# Editing a minibinder against a leucine-binding protein domain-containing protein

The target is a leucine-binding protein domain-containing protein from Gammaproteobacteria.

Target sequence: MRLRAISWFCGLALGANAAFALEVELAYIGDAADADYSGVSQGLEEANLQGQFLGQRYRLTSFAPGEIDRAVGGKAAVLLAALGDSELIQLGELAPGRAVFDLGSESDTLRARCLPNLLHILPSTRMKADALTQWQRLHPESRAQVHAWHPNFTKYAAEQLNRRYRKAQGRDMDDRAWAGWAAVKMVADSVARLGTAEPTPLLDYLKTDLAFDGQKGVTMSFQKNGQLRQMLLIVEGPRIVGEAPVKGVVDPTDLDSLGPVDCGTSR

Starting binder: KKEYEKEVEEIRKEIKRLSKKFKTDEAQYVLNSFKSKIEWRYKNAVVLKKAVKLIKSALKDFEEIEEAKQ

Computed backbone of the complex, before any changes:
Amino acid sequence: MRLRAISWFCGLALGANAAFALEVELAYIGDAADADYSGVSQGLEEANLQGQFLGQRYRLTSFAPGEIDRAVGGKAAVLLAALGDSELIQLGELAPGRAVFDLGSESDTLRARCLPNLLHILPSTRMKADALTQWQRLHPESRAQVHAWHPNFTKYAAEQLNRRYRKAQGRDMDDRAWAGWAAVKMVADSVARLGTAEPTPLLDYLKTDLAFDGQKGVTMSFQKNGQLRQMLLIVEGPRIVGEAPVKGVVDPTDLDSLGPVDCGTSR
Amino acid sequence: KKEYEKEVEEIRKEIKRLSKKFKTDEAQYVLNSFKSKIEWRYKNAVVLKKAVKLIKSALKDFEEIEEAKQ
């Protein structure tokens, strides 16, 4: 083991203000073999890389899918969950006022519940359908797939992220890994700007003030229903052939053109 | 407002200088994260002032640590 890792600590340790270091606890709930976990691990490493200069340290505790009560009972500032819809609902209800990052569900039904502390990182099924519909207006015969991320994406520093991920995790970043990475990145950015990791102020900031750059070239934020507004990639085979919102069909910066935007009052 | 614009521009120039100096993926990631924190609009001047102060200190520490690696 080289002493180079210690040099990062030495830079922080030289400060007279070590007693004011902010400790940020994160909880992952899900299968540690999932790409979501690898994405969270990447985000954690990067959060600590920048955090050493900002007086912040991030720690992750991993819980199996059946350990929701233990995860909620801990001191984590946010919960990062790669779970199914029923478990996500349960987790959100058990942890009021604490952000639950949904890393596992694309369900429109879950999003329509508008649980106030669920933040949905994957694109919904409706968002993907809308993106494909926009694309097919210019390419009627296209059978493209729609993704949040792709290992061949190179714009907006995506190439650097993909390279760091391959080096650290030994595989290509996919949608689920990007979602895990993005969730931790949002927490780290928000904590740095807010100056606290207290659950309720952090949740409020994420929902109202977040301006996130997830290496997608547009500012992303959460809708009222908890869905992350985001650009999506249009993919045919191994190639990225377009981006949504689709230029020439809608304004490419109008992220609300993808999926429902309201919590819906149709009750 | 003009005071913050001048300080933000100074930070932007310093990040650009350091980005040319230190080319590792980790250094580029850290510098990009500092840039992101200063370039987005803030709702009030108190939040921006705090971010400027924090990033100025962080850039000084960053250069010192990165030079120690060479």

Every structure here, and every verdict on whether an edit raises, lowers or preserves binding, is computed rather than measured.

## R to N at position 41 and V to N at position 47

What do these two asparagines do to predicted binding? They improve it greatly. The binder's R41, in helix 2, and V47, in a loop, only graze target R193, and neither replacement makes a lasting contact. The binder shifts, bringing its W40 against target Y205 and its S33 against target Q50, while its K37 trades a salt bridge with target D189 for a hydrogen bond to the backbone of A192. The gain may come from this repositioning, though neither edit can be credited alone. The mutant becomes the template, the best design so far and the base for further edits.

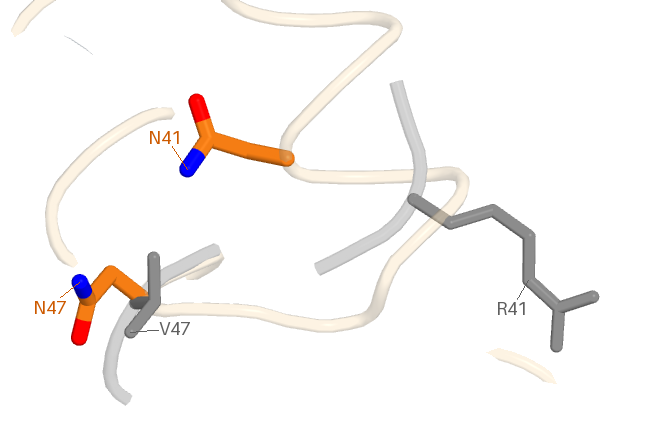
R to N at position 41 and V to N at position 47, with old side chains gray and new ones orange; target residues, otherwise blue, are too distant to appear. These views use one predicted model apiece and draw its polar contacts as dashes; some don't hold up in repeat predictions, and the text doesn't count them.

## E to W at position 26

Does tryptophan here sacrifice predicted binding strength? Yes, a great deal. The binder's E26, in helix 2, rests against target L49 and forms a salt bridge with K167. W26 touches target E45, E46, L49 and R164, but the wider contact apparently cannot replace the charge pair.

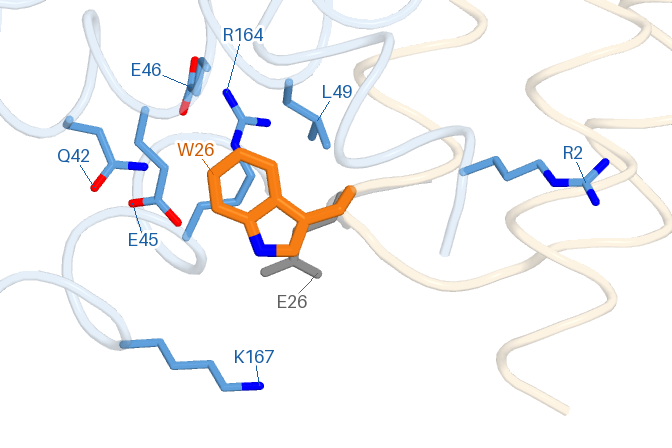
E to W at position 26, with target E45, E46, L49, R164 and K167.

## W to E at position 40

Does glutamate here leave binding better or worse than the template's? Far worse, by prediction. The binder's W40, in helix 2, lies against target R193 and Y205. E40 gains a salt bridge to R193 but loses Y205, and binder F34 leaves target L54. A broad ring seems more valuable here than a complementary charge.

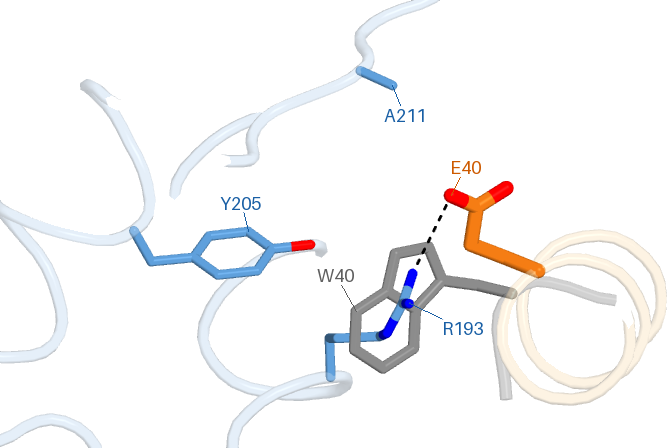
W to E at position 40, with target R193, Y205 and A211.

## Y to R at position 29

Is arginine here likely to strengthen binding? No, it is predicted to weaken it severely. The binder's Y29, in helix 2, sits among target E46, R164 and K185, hydrogen bonding to the last. The mutant cannot be placed reliably, perhaps because the two positive neighbours repel arginine.

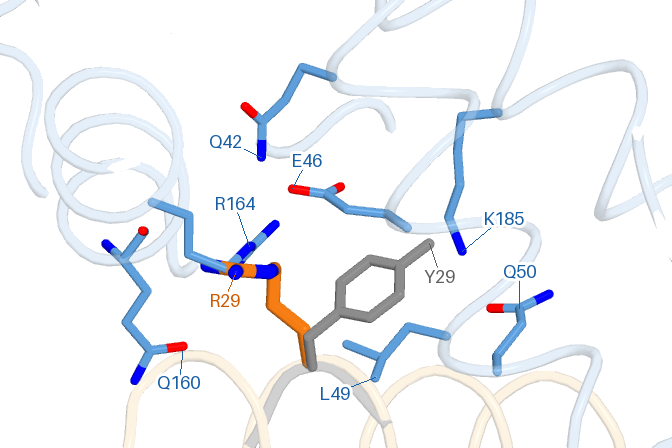
Y to R at position 29, overlaid on the earlier pose beside target E46, R164 and K185.

## E to W at position 26 and I to W at position 65

Do two tryptophans leave binding unchanged? No, predicted binding goes down. Binder W26 keeps target L49 but again forfeits the K167 salt bridge. In helix 3, W65 meets target F53 as I65 does, while binder D61 loses that contact. The setback is milder than with W26 alone, so W65 may compensate in part.

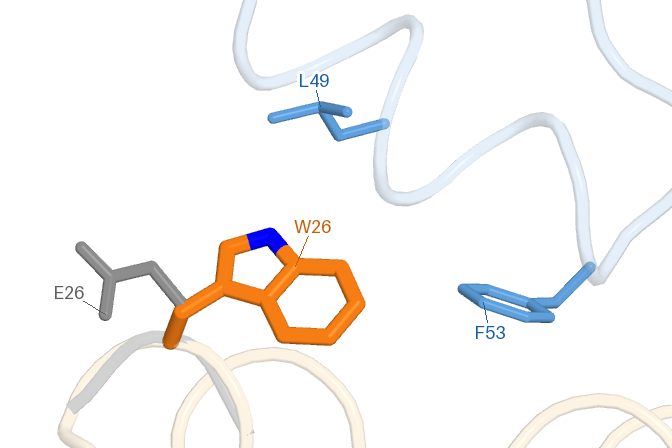
E to W at position 26, with the old binder overlaid on the new pose beside target L49 and F53.

## D to N at position 61

What does asparagine here do to predicted binding? It impairs it. Both side chains touch target F53 from helix 3, and binder K37 gains contact with target L54. The edit removes a negative charge, but the contacts do not explain the loss.

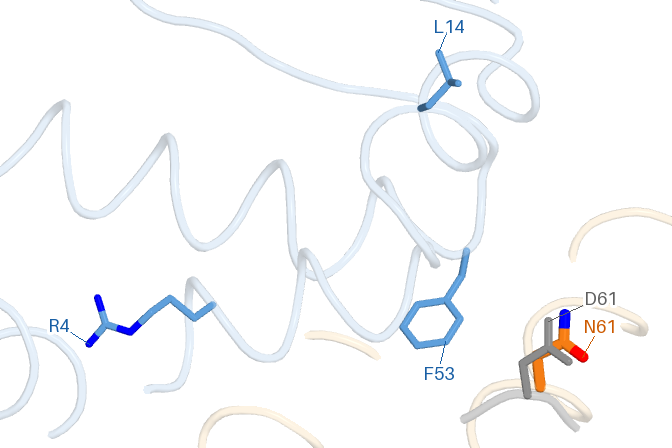
D to N at position 61, with target R4, L14 and F53.

## F to P at position 34 and D to L at position 61

Does this pair sacrifice binding strength? Yes, the predicted loss is large, and no dependable bound arrangement emerges. In the template, binder F34 covers target F53 and L54, and binder D61 also meets F53. Proline removes the ring and may distort helix 2, although the leucine could contribute too.

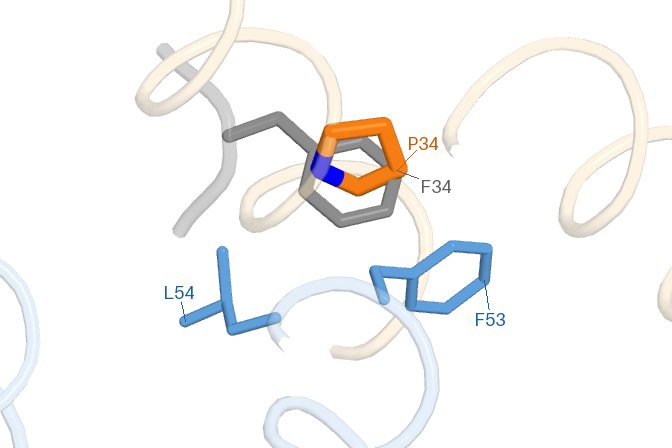
F to P at position 34, with target F53 and L54.

## I to Y at position 55

Is binding better or worse with tyrosine here? Better, by prediction. The binder's I55, in helix 3, hardly reaches target L54, whereas Y55 settles against it, plausibly because the longer side chain closes a gap. Binder Y29 gains target Q50. Binder K37 reaches target L54 and recovers its salt bridge with D189, giving up the hydrogen bond to A192. Y55 joins the template.

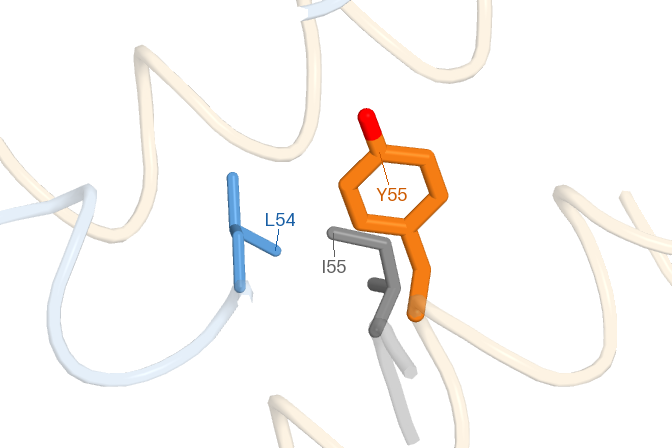
I to Y at position 55, with target L54.

## F to V at position 62

Is valine here likely to strengthen binding? No, it is expected to weaken it. Like the binder's F62, V62 touches target F53 from helix 3, but binder Y29 and S33 no longer press against target Q50. Valine probably covers the target's ring less fully than phenylalanine does.

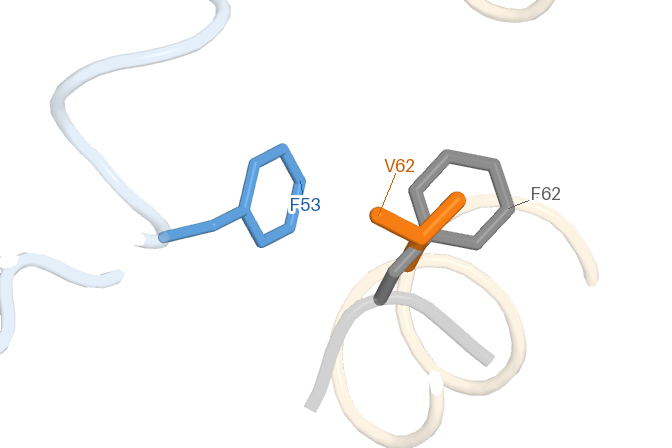
F to V at position 62, with target F53.

## F to I at position 34 and F to Y at position 62

Does this pair leave binding unchanged? No, predicted binding falls steeply, and the mutant's placement is uncertain. Both binder phenylalanines contact target F53, and F34 also meets target L54. Isoleucine's branched shape, tyrosine's polar hydroxyl or both may fit this nonpolar patch poorly.

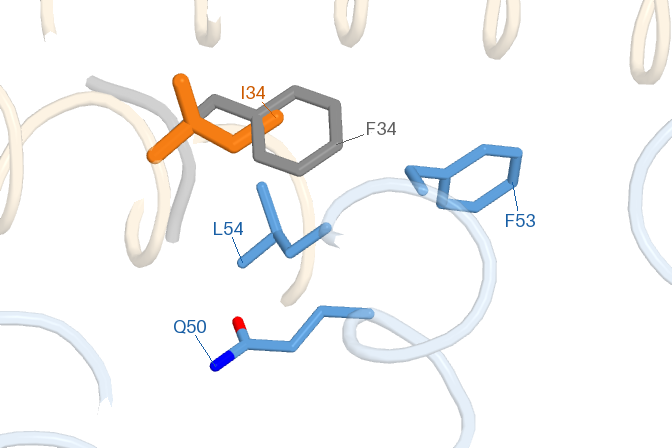
F to I at position 34, with target Q50, F53 and L54.

## A to R at position 58

What does arginine here do to predicted binding? It impairs it badly, leaving no trustworthy model of the complex. The binder's A58, in helix 3, touches target F53 with only a methyl side chain, which suggests little room for a long, charged one.

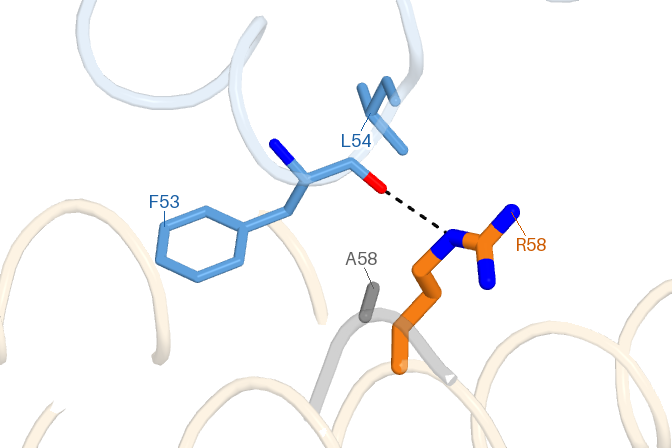
A to R at position 58, with target F53 and L54.

## F to R at position 62

Does arginine at this position sacrifice predicted strength? Yes, heavily. The binder's F62 offers target F53 a nonpolar ring, while the mutant finds no convincing fit. Burying a charge in that ring's place is probably costly.

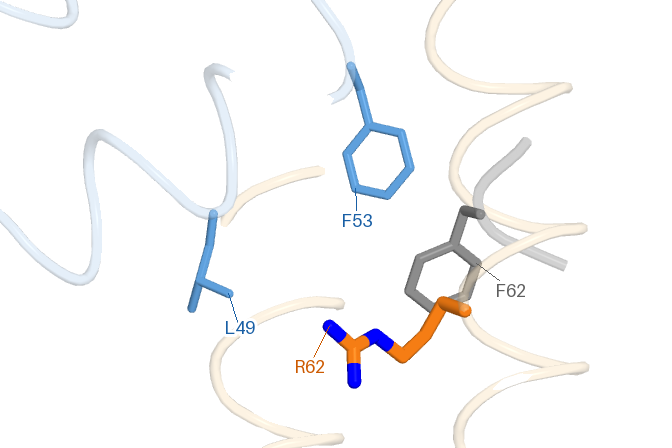
F to R at position 62, with target L49 and F53.

## V to A at position 30 and F to M at position 34

Does this mutant bind better or worse than the template? Much worse, as modelled, and how it sits is unclear. Binder V30 contacts target L49, Q50 and F53, and binder F34, one helical turn along, contacts target F53 and L54. Both replacements are nonpolar, so shape seems to matter too, though their effects cannot be separated.

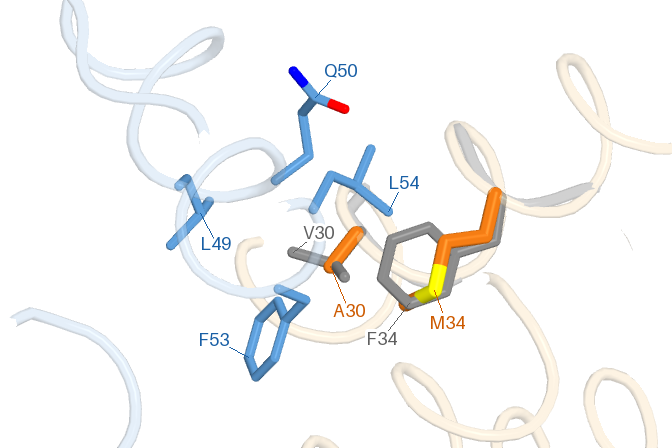
V to A at position 30 and F to M at position 34, overlaid on the earlier pose beside target L49, Q50, F53 and L54.

## E to Y at position 26

Is tyrosine here likely to strengthen binding? No, a large drop is predicted. Binder Y26 keeps target L49 and hydrogen bonds to Q52, but the K167 salt bridge disappears, as it does with tryptophan. The binder also moves: its V30 leaves target L49, and its Y29 and S33 lose their packing against target Q50.

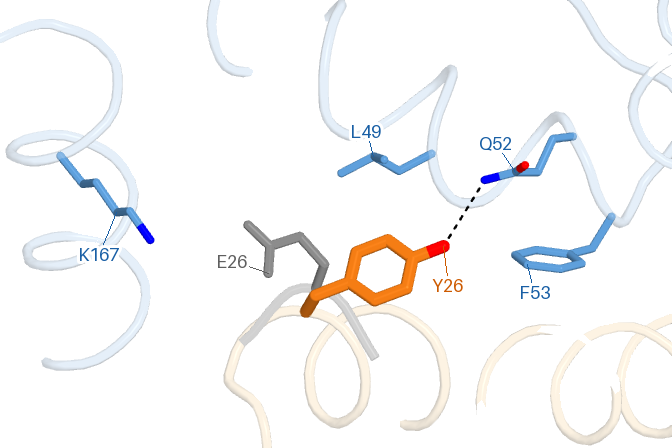
E to Y at position 26, with target L49, Q52, F53 and K167.

## Y to E at position 29 and I to V at position 65

Do these edits leave binding unchanged? No, computed binding declines. Binder Y29 touches target E46, Q50 and R164. E29 forms salt bridges with target R164 and K185, but loses Q50 and sits near the similarly negative E46. The smaller V65 still meets target F53. Repulsion, or reduced packing at either position, may outweigh the new charge pairs.

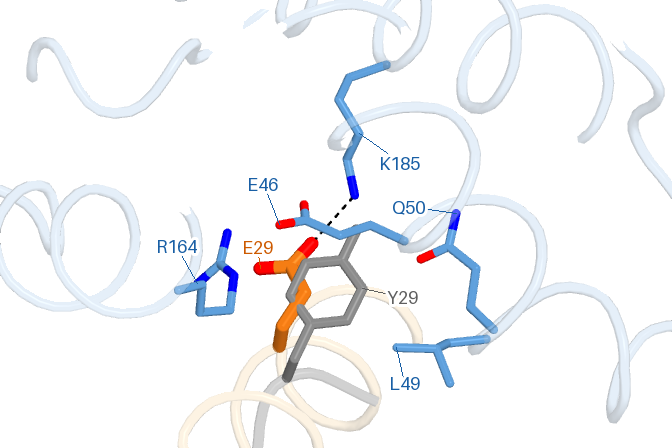
Y to E at position 29, with target E46, Q50, R164 and K185.

## E to I at position 26 and F to S at position 62

What does this pair do to predicted binding? It impairs it sharply, and the binder cannot be positioned with certainty. Isoleucine cannot reproduce binder E26's salt bridge to target K167, and serine lacks the ring that binder F62 lays against target F53. Either loss could matter.

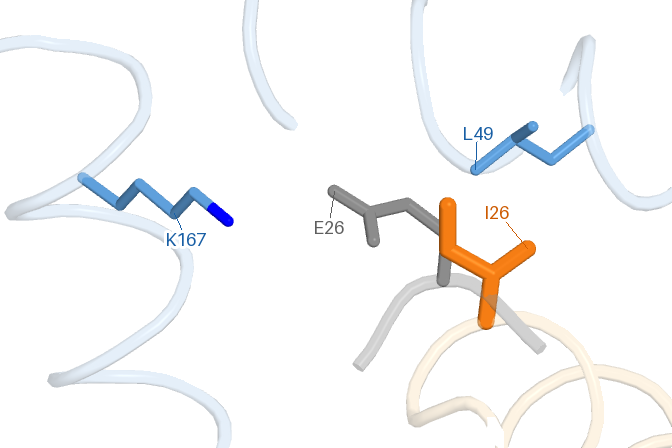
E to I at position 26, with target L49 and K167.

## V to M at position 30

Does methionine here sacrifice predicted strength? Yes, by a wide margin. Binder M30 retains valine's target partners, L49, Q50 and F53, yet the binder shifts. Its Y29 gains a hydrogen bond to target K185, while its Y29 and S33 stop resting against target Q50. The longer side chain may crowd a snug site.

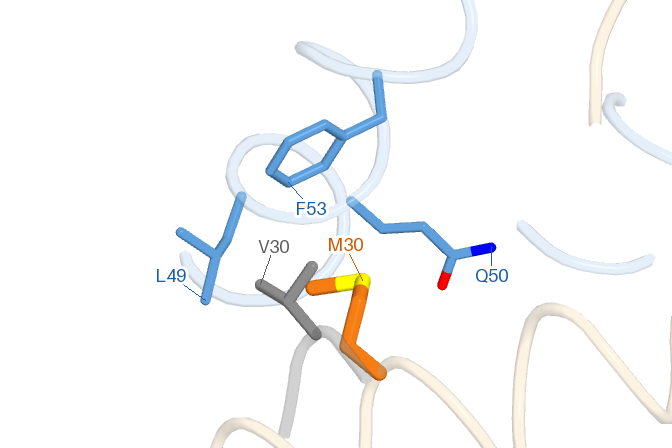
V to M at position 30, with target L49, Q50 and F53.

## K to N at position 37

Does asparagine here leave binding better or worse? Better, as modelled. The binder's K37, in helix 2, touches target L54 and A192 and forms a salt bridge with D189. N37 instead lies against target R193 and hydrogen bonds to it. The binder repositions, and its Y29 and S33 exchange packing against target Q50 for hydrogen bonds to K185, while its S36 gains one to target R193. This network plausibly outweighs the lost salt bridge, and N37 is kept.

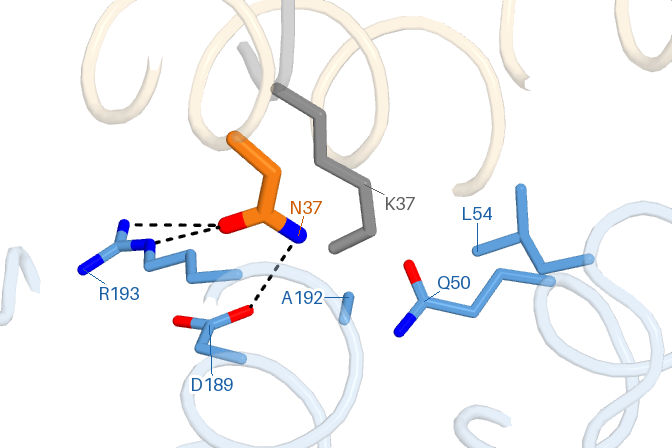
K to N at position 37, with target L54, D189, A192 and R193.

## What this target wants from a binder

The best design overall carries N37, N41, N47 and Y55. It is predicted to bind far better than the start, with a confidently modelled interface.

Final binder: KKEYEKEVEEIRKEIKRLSKKFKTDEAQYVLNSFKSNIEWNYKNAVNLKKAVKLYKSALKDFEEIEEAKQ

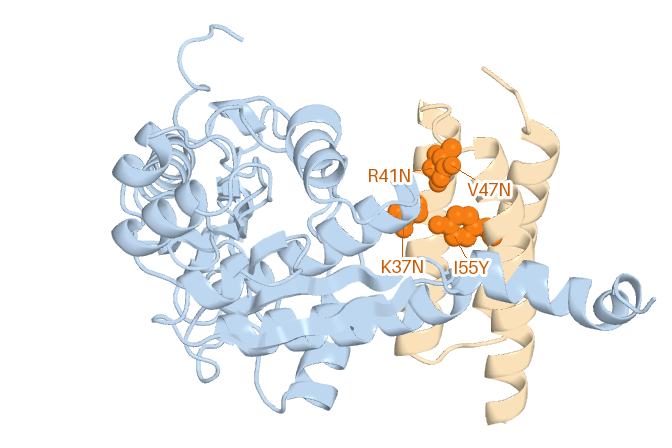
The final complex, with the target pale blue, the binder pale orange and side chains that differ from the start as orange spheres.

The predictions favor a close, mostly nonpolar fit around target L49, F53 and L54. On the binder, that means compact V30 and A58 and aromatic F34, Y55 and F62, supported by L54 and I65. Aspartate is preferred to asparagine at position 61, for unclear reasons.

Around this patch, they favor partners for the target's positive side chains. Binder D25 and E26 form salt bridges with target R163 and K167, respectively, and binder Y29 and S33 hydrogen bond to target K185. The binder's small, neutral S36, N37 and N41 hydrogen bond to target R193, the last to its backbone, while the ring of binder W40 spans target R193 and Y205.

The predictions argue against arginine at binder positions 29, 58 and 62, aromatic replacements for E26, a longer side chain at 30 and a smaller one at 62. They also disfavor giving up the ring at 40 for a salt bridge, and every mutant lacking F34 fares poorly, though each carries a second edit.